User: What surface does this minibinder cover on its target, a bacterial HicB-like antitoxin domain-containing protein?

Target sequence: MKYLSFEIVIEKEPEDEGYFAYSPTLPGCFSNGKSIEETKRNIREAIKQHIESLRAHGENIPQNNRIVHVEELTFGIPE

Starting binder: MKELYIKQAEEILDALENNLDAFDKALDEFHETVIRTSKDRRLKETADGFYDVTKYMFGAYIEQGGNPDAGDFLRGQILDFISVIKLKR

Here is the predicted structure of the unmutated complex.
Amino acid sequence: MKYLSFEIVIEKEPEDEGYFAYSPTLPGCFSNGKSIEETKRNIREAIKQHIESLRAHGENIPQNNRIVHVEELTFGIPE
Amino acid sequence: MKELYIKQAEEILDALENNLDAFDKALDEFHETVIRTSKDRRLKETADGFYDVTKYMFGAYIEQGGNPDAGDFLRGQILDFISVIKLKR
Repeated sequence: MKYLSFEIVIEKEPEDEGYFAYSPTLPGCFSNGKSIEETKRNIREAIKQHIESLRAHGENIPQNNRIVHVEELTFGIPE
Repeated sequence: MKELYIKQAEEILDALENNLDAFDKALDEFHETVIRTSKDRRLKETADGFYDVTKYMFGAYIEQGGNPDAGDFLRGQILDFISVIKLKR
């Protein structure tokens, strides 16, 4: 059994009507959704379809081995 | 520009369904328009990836005589990009 890992980024600008997702690991793979949960499901499906298409055409599937940690720190400031 | 991007992406989809000879030109024009006119770096990067994947898969689609699975992938990619454009302001 071979396991593949793909990075995803989900982002939303304040003025946008929904979330945008893409995979830095798999260029050209993207999705969108109205919630983070919906967008996670959609990008997972998009990745699956890209993998199936690449395999069906004998293409290598891009992979990387880097460790990714992203975090948002929140600070309270007296008024 | 949002309306122009959607119109051009729809022209790619129309070419896929009704006039395969027009597909490459429609794809090239859409890609060039987004790269030249968008101020959204993420959208431009997505357009580059979309262009590369779609051009490759269209070549495979033609080589295989219109494989329905490849056609479904192409249609999905184009519709997904239209959805991304529509969510942007």

Expert: It covers a strand surface bearing the target's Phe20, Tyr22 and Phe30, a helix carrying His50, Ser53 and His57, and an acidic loop from Glu15 to Glu17. The binder lays its third and fourth helices across them. Nothing here is measured in a lab: the structures are computed, and each effect is judged from a model's prediction of the interface.

User: What happens with Thr46→Tyr + Phe73→Ser + Lys86→Tyr + Leu87→Thr in the binder?

Expert: This design comes out far behind the start in the prediction. Originally, Thr46 rests on target Phe20 and Phe30, Phe73 on target His50 and Ser53, and Leu87 on target Asp16 and Asn32, while Lys86 only grazes the acidic loop. The variant cannot be placed reliably, and no single substitution can be blamed. The start remains the working design.

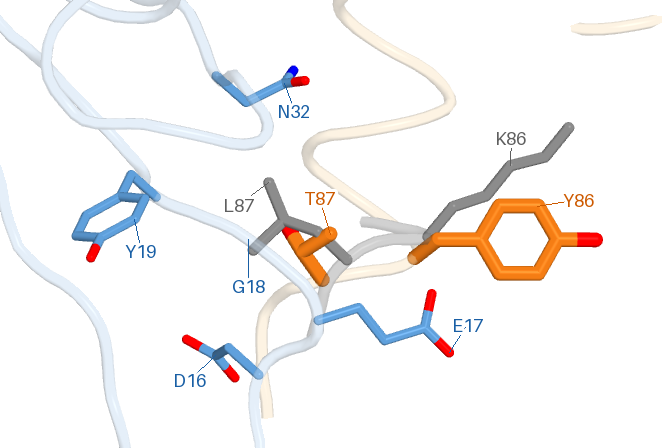
Leu87→Thr and Lys86→Tyr are shown near target Asp16, Glu17 and Asn32, with old side chains gray, new ones orange and target residues blue. In every panel, a dashed line is a polar contact in that particular model; a bond that most other predictions lack is treated as absent in the text.

User: And Gln64→Tyr?

Expert: It is predicted to be tolerated, with no gain. This third-helix position trades a hydrogen bond to target His57 for packing against it, apparently an even exchange. Gln64 stays.

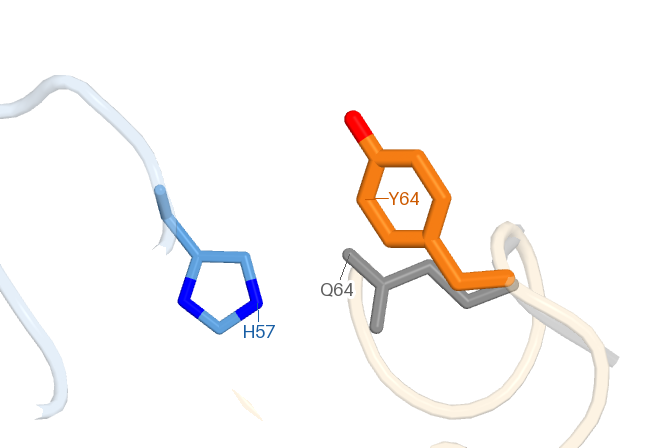
Gln64→Tyr is shown beside target His57.

User: What about Phe73→Thr?

Expert: The binder is less likely to bind, by the model. The fourth helix gives up the ring that lies against target His50 and Ser53, and no dependable arrangement emerges. Threonine may be too short to cover that patch.

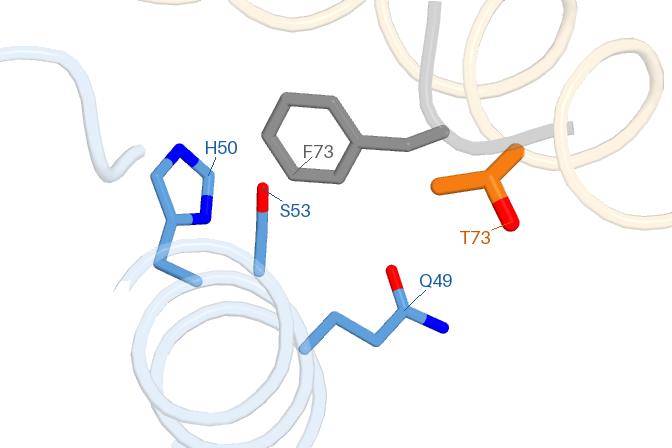
Phe73→Thr appears with target Gln49, His50 and Ser53.

User: How does Gln64→Lys fare?

Expert: It comes out level in the prediction and is not kept. The hydrogen bond to target His57 goes and lysine finds no lasting partner, suggesting that this bond contributes little.

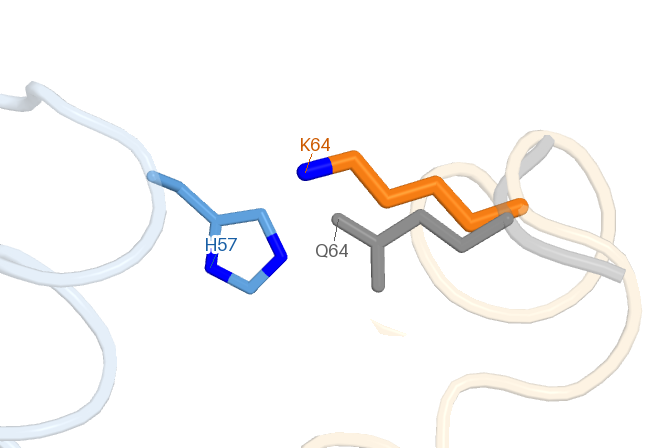
Gln64→Lys is drawn next to target His57.

User: And Phe73→Ala?

Expert: This substitution is predicted to be damaging. With a methyl group replacing the ring that meets target His50 and Ser53, the binder's placement becomes uncertain. As with threonine, lost packing is the likely cause.

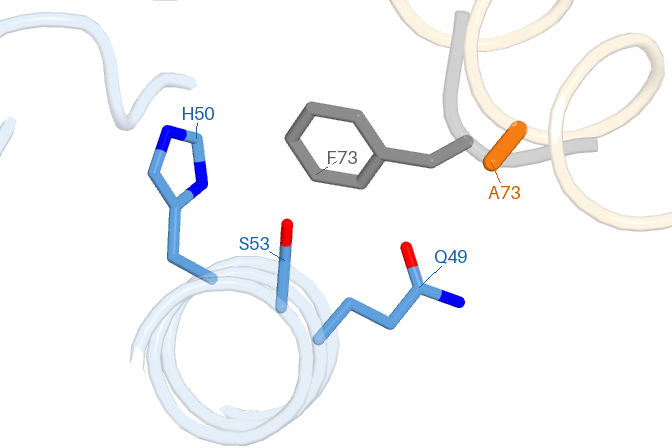
Phe73→Ala is shown with target Gln49, His50 and Ser53.

User: What does Leu87→Met do?

Expert: It comes out ahead in the prediction and enters the working design. At the end of the fourth helix, both residues touch target Asp16 and share a backbone hydrogen bond with target Glu17. Methionine, however, lies against target Gly18 and Phe20, whereas leucine meets target Asn32, which binder Ser83 and Val84 now engage. A longer, unbranched chain probably fits better between loop and strand.

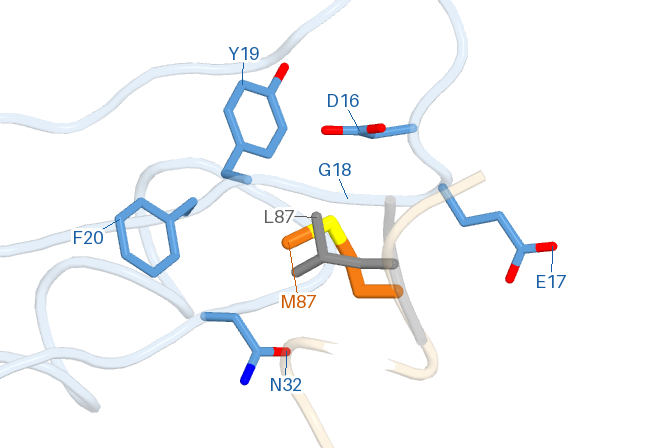
Leu87→Met appears with target Asp16 through Phe20 and Asn32.

User: How about Val53→Gln?

Expert: The prediction puts it behind the working design. This third-helix residue still touches target His50, but binder Gln77 loses its hydrogen bond to that histidine, and binder Phe73 loses contact with target Gln49. The longer side chain may disturb its neighbours.

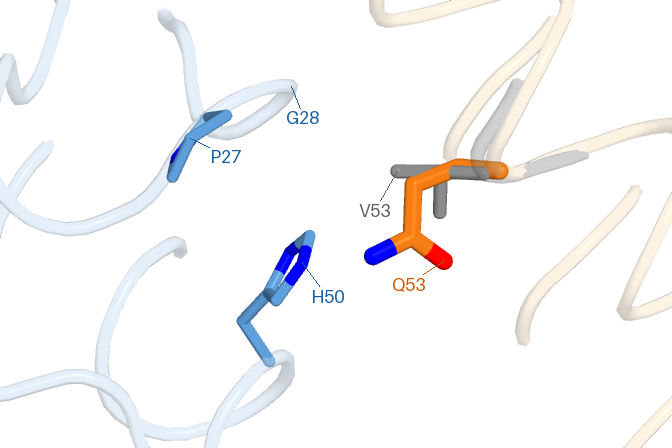
Val53→Gln is drawn with target Pro27, Gly28 and His50.

User: And Val53→Leu?

Expert: By the model, this design is also less likely to bind. Contact with target His50 persists, and the bond from binder Gln77 again disappears. Since polar and nonpolar replacements both fall behind, size seems to be the problem. Val53 stays.

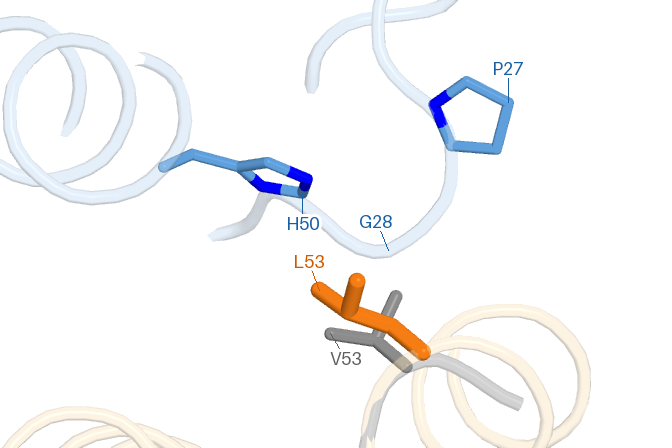
Val53→Leu is shown near target Pro27, Gly28 and His50.

User: What comes of Arg42→Pro + Gln77→Glu + Met87→Gln + Lys88→Thr?

Expert: The set is predicted to be severely damaging. It removes the salt bridges from Arg42 to target Glu11 and from Lys88 to target Asp16, replaces the well-packed methionine, and puts an acid where Gln77 bonds to target His50. Proline may also distort the third helix. With no trustworthy complex for the variant, these causes cannot be separated.

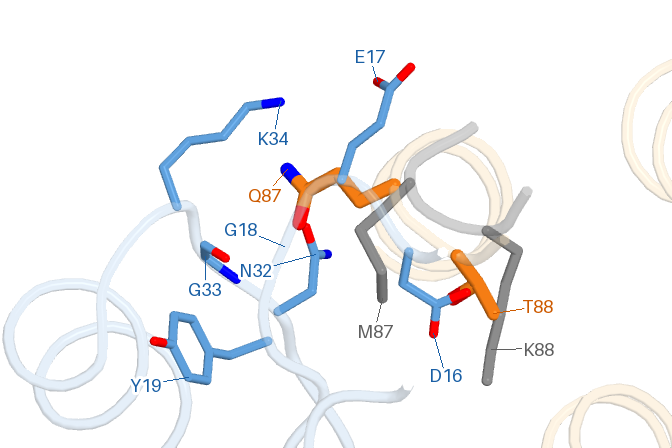
Met87→Gln and Lys88→Thr are overlaid on the earlier design's pose, near target Asp16, Glu17 and Asn32.

User: What about Asp80→Arg?

Expert: It comes out far ahead in the prediction and joins Met87 in the working design. From the fourth helix, aspartate touches only target Phe30. Arginine lies along target Phe30, Ser31 and Ala46, and hydrogen-bonds to the Phe30 backbone and to Gln49. Its length and hydrogen-bond donors probably let it tie the target's strand and helix to the binder, outweighing losses elsewhere, such as the bond from binder Arg42 to target Tyr22.

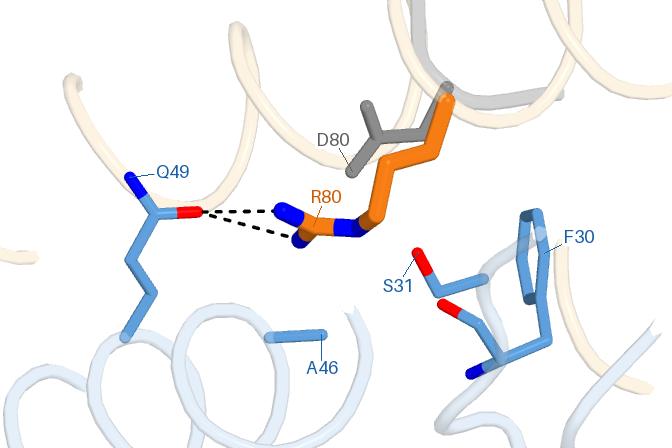
Asp80→Arg appears among target Phe30, Ser31, Ala46 and Gln49.

User: And Gln64→Asn?

Expert: The prediction is essentially unchanged, so Gln64 stays. The shorter amide still bonds to target His57 but gives up the bond that glutamine now makes to the backbone of target Ala56, at no evident cost.

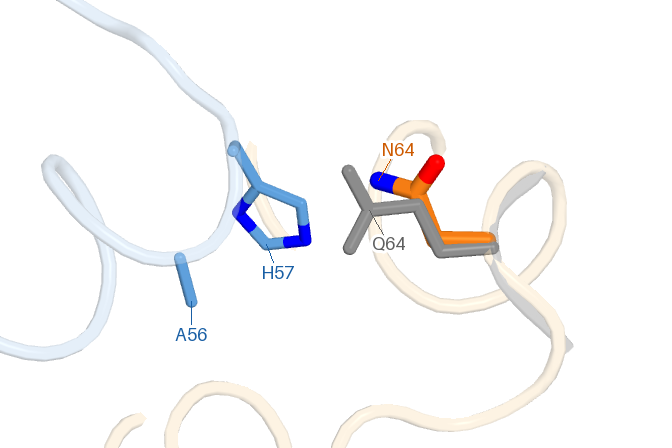
Gln64→Asn is shown with target Ala56 and His57.

User: How does Gln64→Asn + Asn67→Asp + Asp69→Ile + Ala70→Ile fare?

Expert: This design is more likely to bind, by the model, and all four substitutions are carried forward. Early in the fourth helix, Asp69 sits near the similarly charged target Glu52, whereas Ile69 packs against target Glu52 and Ala56. Ile70 settles on target Ser53 and Ala56, where alanine hardly reaches the helix. Loop position 67 only brushes target Ala56 either way, and Asn64 keeps the bond to target His57. Less repulsion and more nonpolar packing plausibly explain the gain, though neither isoleucine is tested alone.

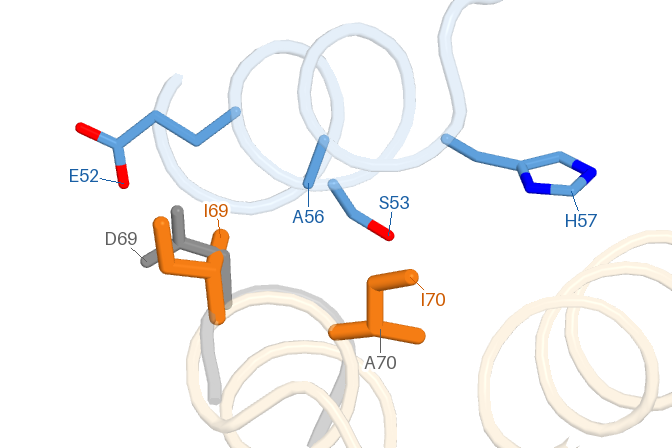
Asp69→Ile and Ala70→Ile are drawn with target Glu52, Ser53, Ala56 and His57.

User: What does Met57→Glu do?

Expert: It is predicted to be tolerated, and is not adopted. In the third helix, methionine leans on target Ser53, while glutamate hydrogen-bonds to target Ser53 and His57. Binder Tyr56 and Asn64 lose their contacts with that histidine, perhaps cancelling any benefit.

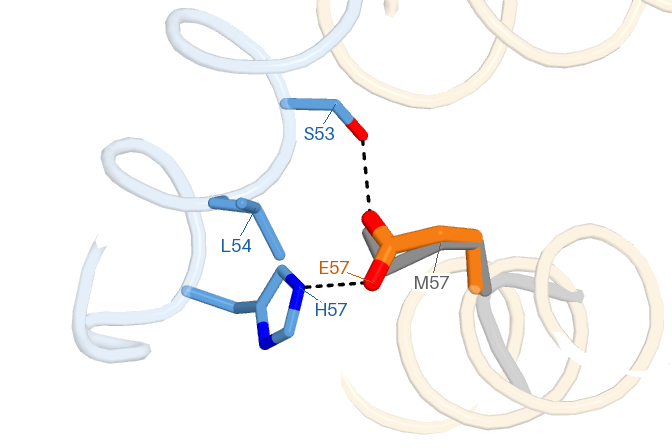
Met57→Glu appears beside target Ser53, Leu54 and His57.

User: And Met57→Phe?

Expert: The model finds it about as likely to bind as the working design. The ring adds target His50 and Leu54 to the Ser53 contact, while binder Arg80 loses its bond to the backbone of target Phe30. This may be another even trade, and Met57 stays.

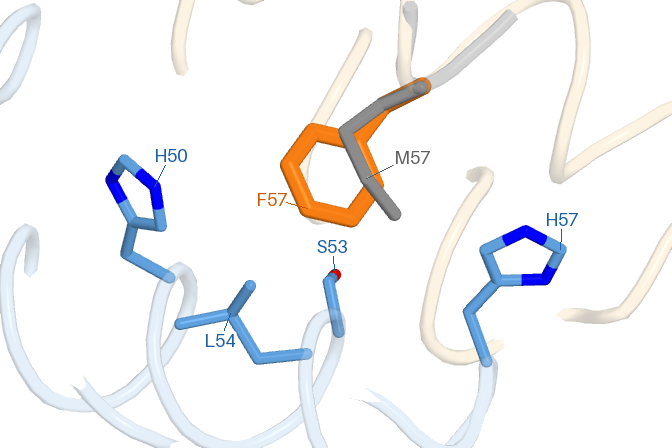
Met57→Phe is shown with target His50, Ser53, Leu54 and His57.

User: How about Tyr56→Phe?

Expert: It comes out neither ahead nor behind in the prediction. The ring, on the third helix, still rests against target His57 and Glu59, so the hydroxyl's bond to Glu59 looks dispensable. The working design keeps tyrosine.

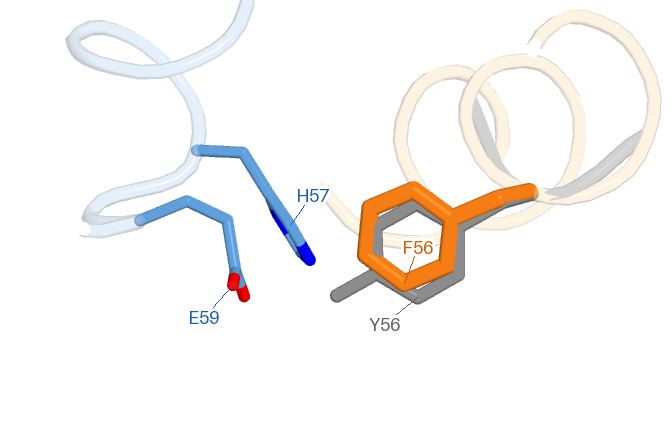
Tyr56→Phe is drawn near target His57 and Glu59.

User: What happens with Phe73→His?

Expert: Histidine is predicted to be tolerated, though it is not carried forward. It preserves the packing against target Gln49, His50 and Ser53 and adds a hydrogen bond to that serine. Set beside threonine and alanine in the starting design, this suggests that a flat ring matters more here than hydrophobicity.

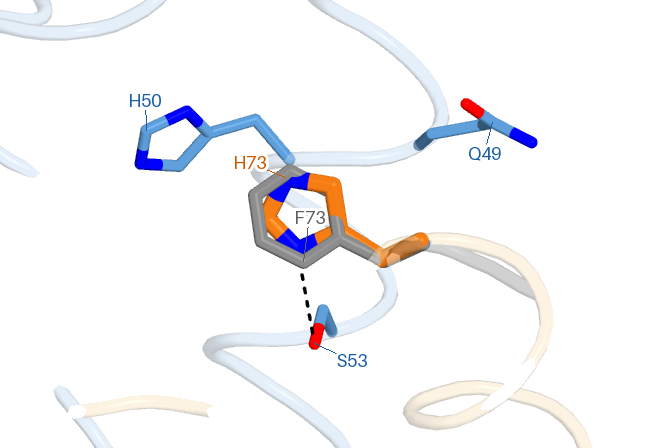
Phe73→His appears with target Gln49, His50 and Ser53.

User: And Glu63→Tyr?

Expert: The predicted effect is neutral, so Glu63 remains. Glutamate only skims target His57 from the third helix, while tyrosine packs against it. The contacts do not explain why this brings no benefit.

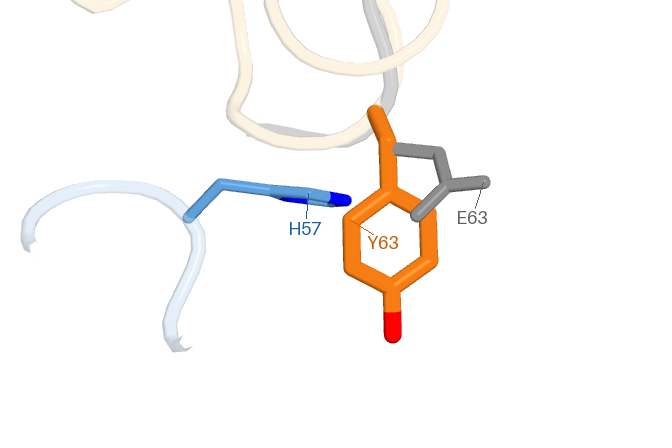
Glu63→Tyr is shown beside target His57.

User: What about Asn64→Gln?

Expert: The reversal comes out level in the prediction, and Asn64 stays. Glutamine keeps the bond to target His57 and regains the one to the backbone of target Ala56. The earlier gain from four substitutions therefore probably arises among binder positions 67, 69 and 70.

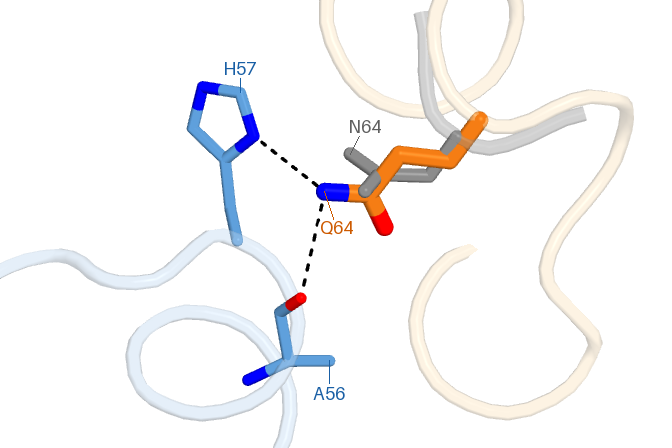
Asn64→Gln is drawn with target Ala56 and His57.

User: How does Phe50→Ile + Phe73→Thr + Phe81→Ile + Met87→Ser fare?

Expert: It is far less likely to bind, by the model. Both isoleucines still touch target Phe30, as the rings do, and Thr73 still meets target Gln49, His50 and Ser53. Ser87, however, loses methionine's broad packing and its backbone bond to target Glu17. Smaller side chains probably bury less surface even where contacts survive, but their individual shares are unknown.

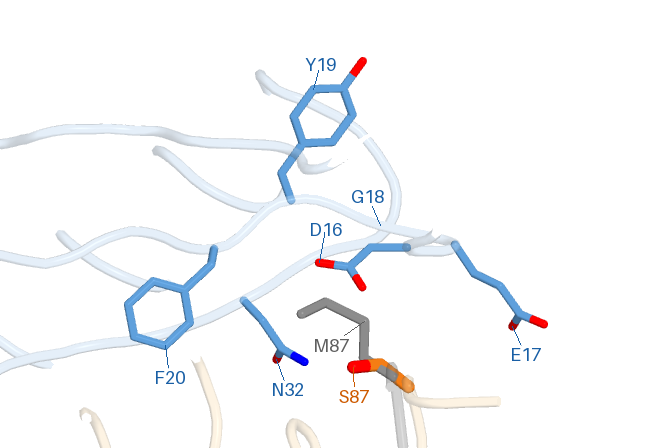
Met87→Ser appears with target Asp16 through Phe20 and Asn32.

User: Which design is best overall?

Expert: The working design with Gln64→Asn + Asn67→Asp + Asp69→Ile + Ala70→Ile + Asp80→Arg + Leu87→Met. It comes out far ahead of the start in the prediction, and its interface is modelled with confidence.

Final sequence: MKELYIKQAEEILDALENNLDAFDKALDEFHETVIRTSKDRRLKETADGFYDVTKYMFGAYIENGGDPIIGDFLRGQILRFISVIKMKR

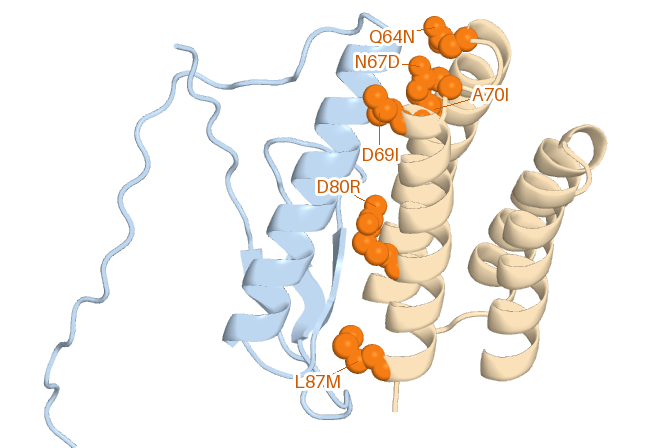
The whole final complex shows the target in pale blue, the binder in pale orange, and side chains that differ from the start as orange spheres.

User: So what does this target want from a binder?

Expert: The predictions favor long side chains that reach into its surface: above all arginine at binder position 80, spanning target Phe30 and Gln49, and methionine at 87, between the acidic loop and target Phe20. They also favor a ring at 73 and compact valine at 53 against target His50, and probably nonpolar residues at 69 and 70 near target Ala56.

The best design retains binder Thr46, Phe50, Phe81 and Val84 around target Phe30, and salt bridges from binder Arg42 and Lys88, though none of these is tested alone. Binder positions 56, 57, 63 and 64 accept the alternatives tried without predicted gain. The predictions argue against shrinking 73, enlarging 53 or replacing several anchoring residues at once, and possibly against placing an acid beside target Glu52.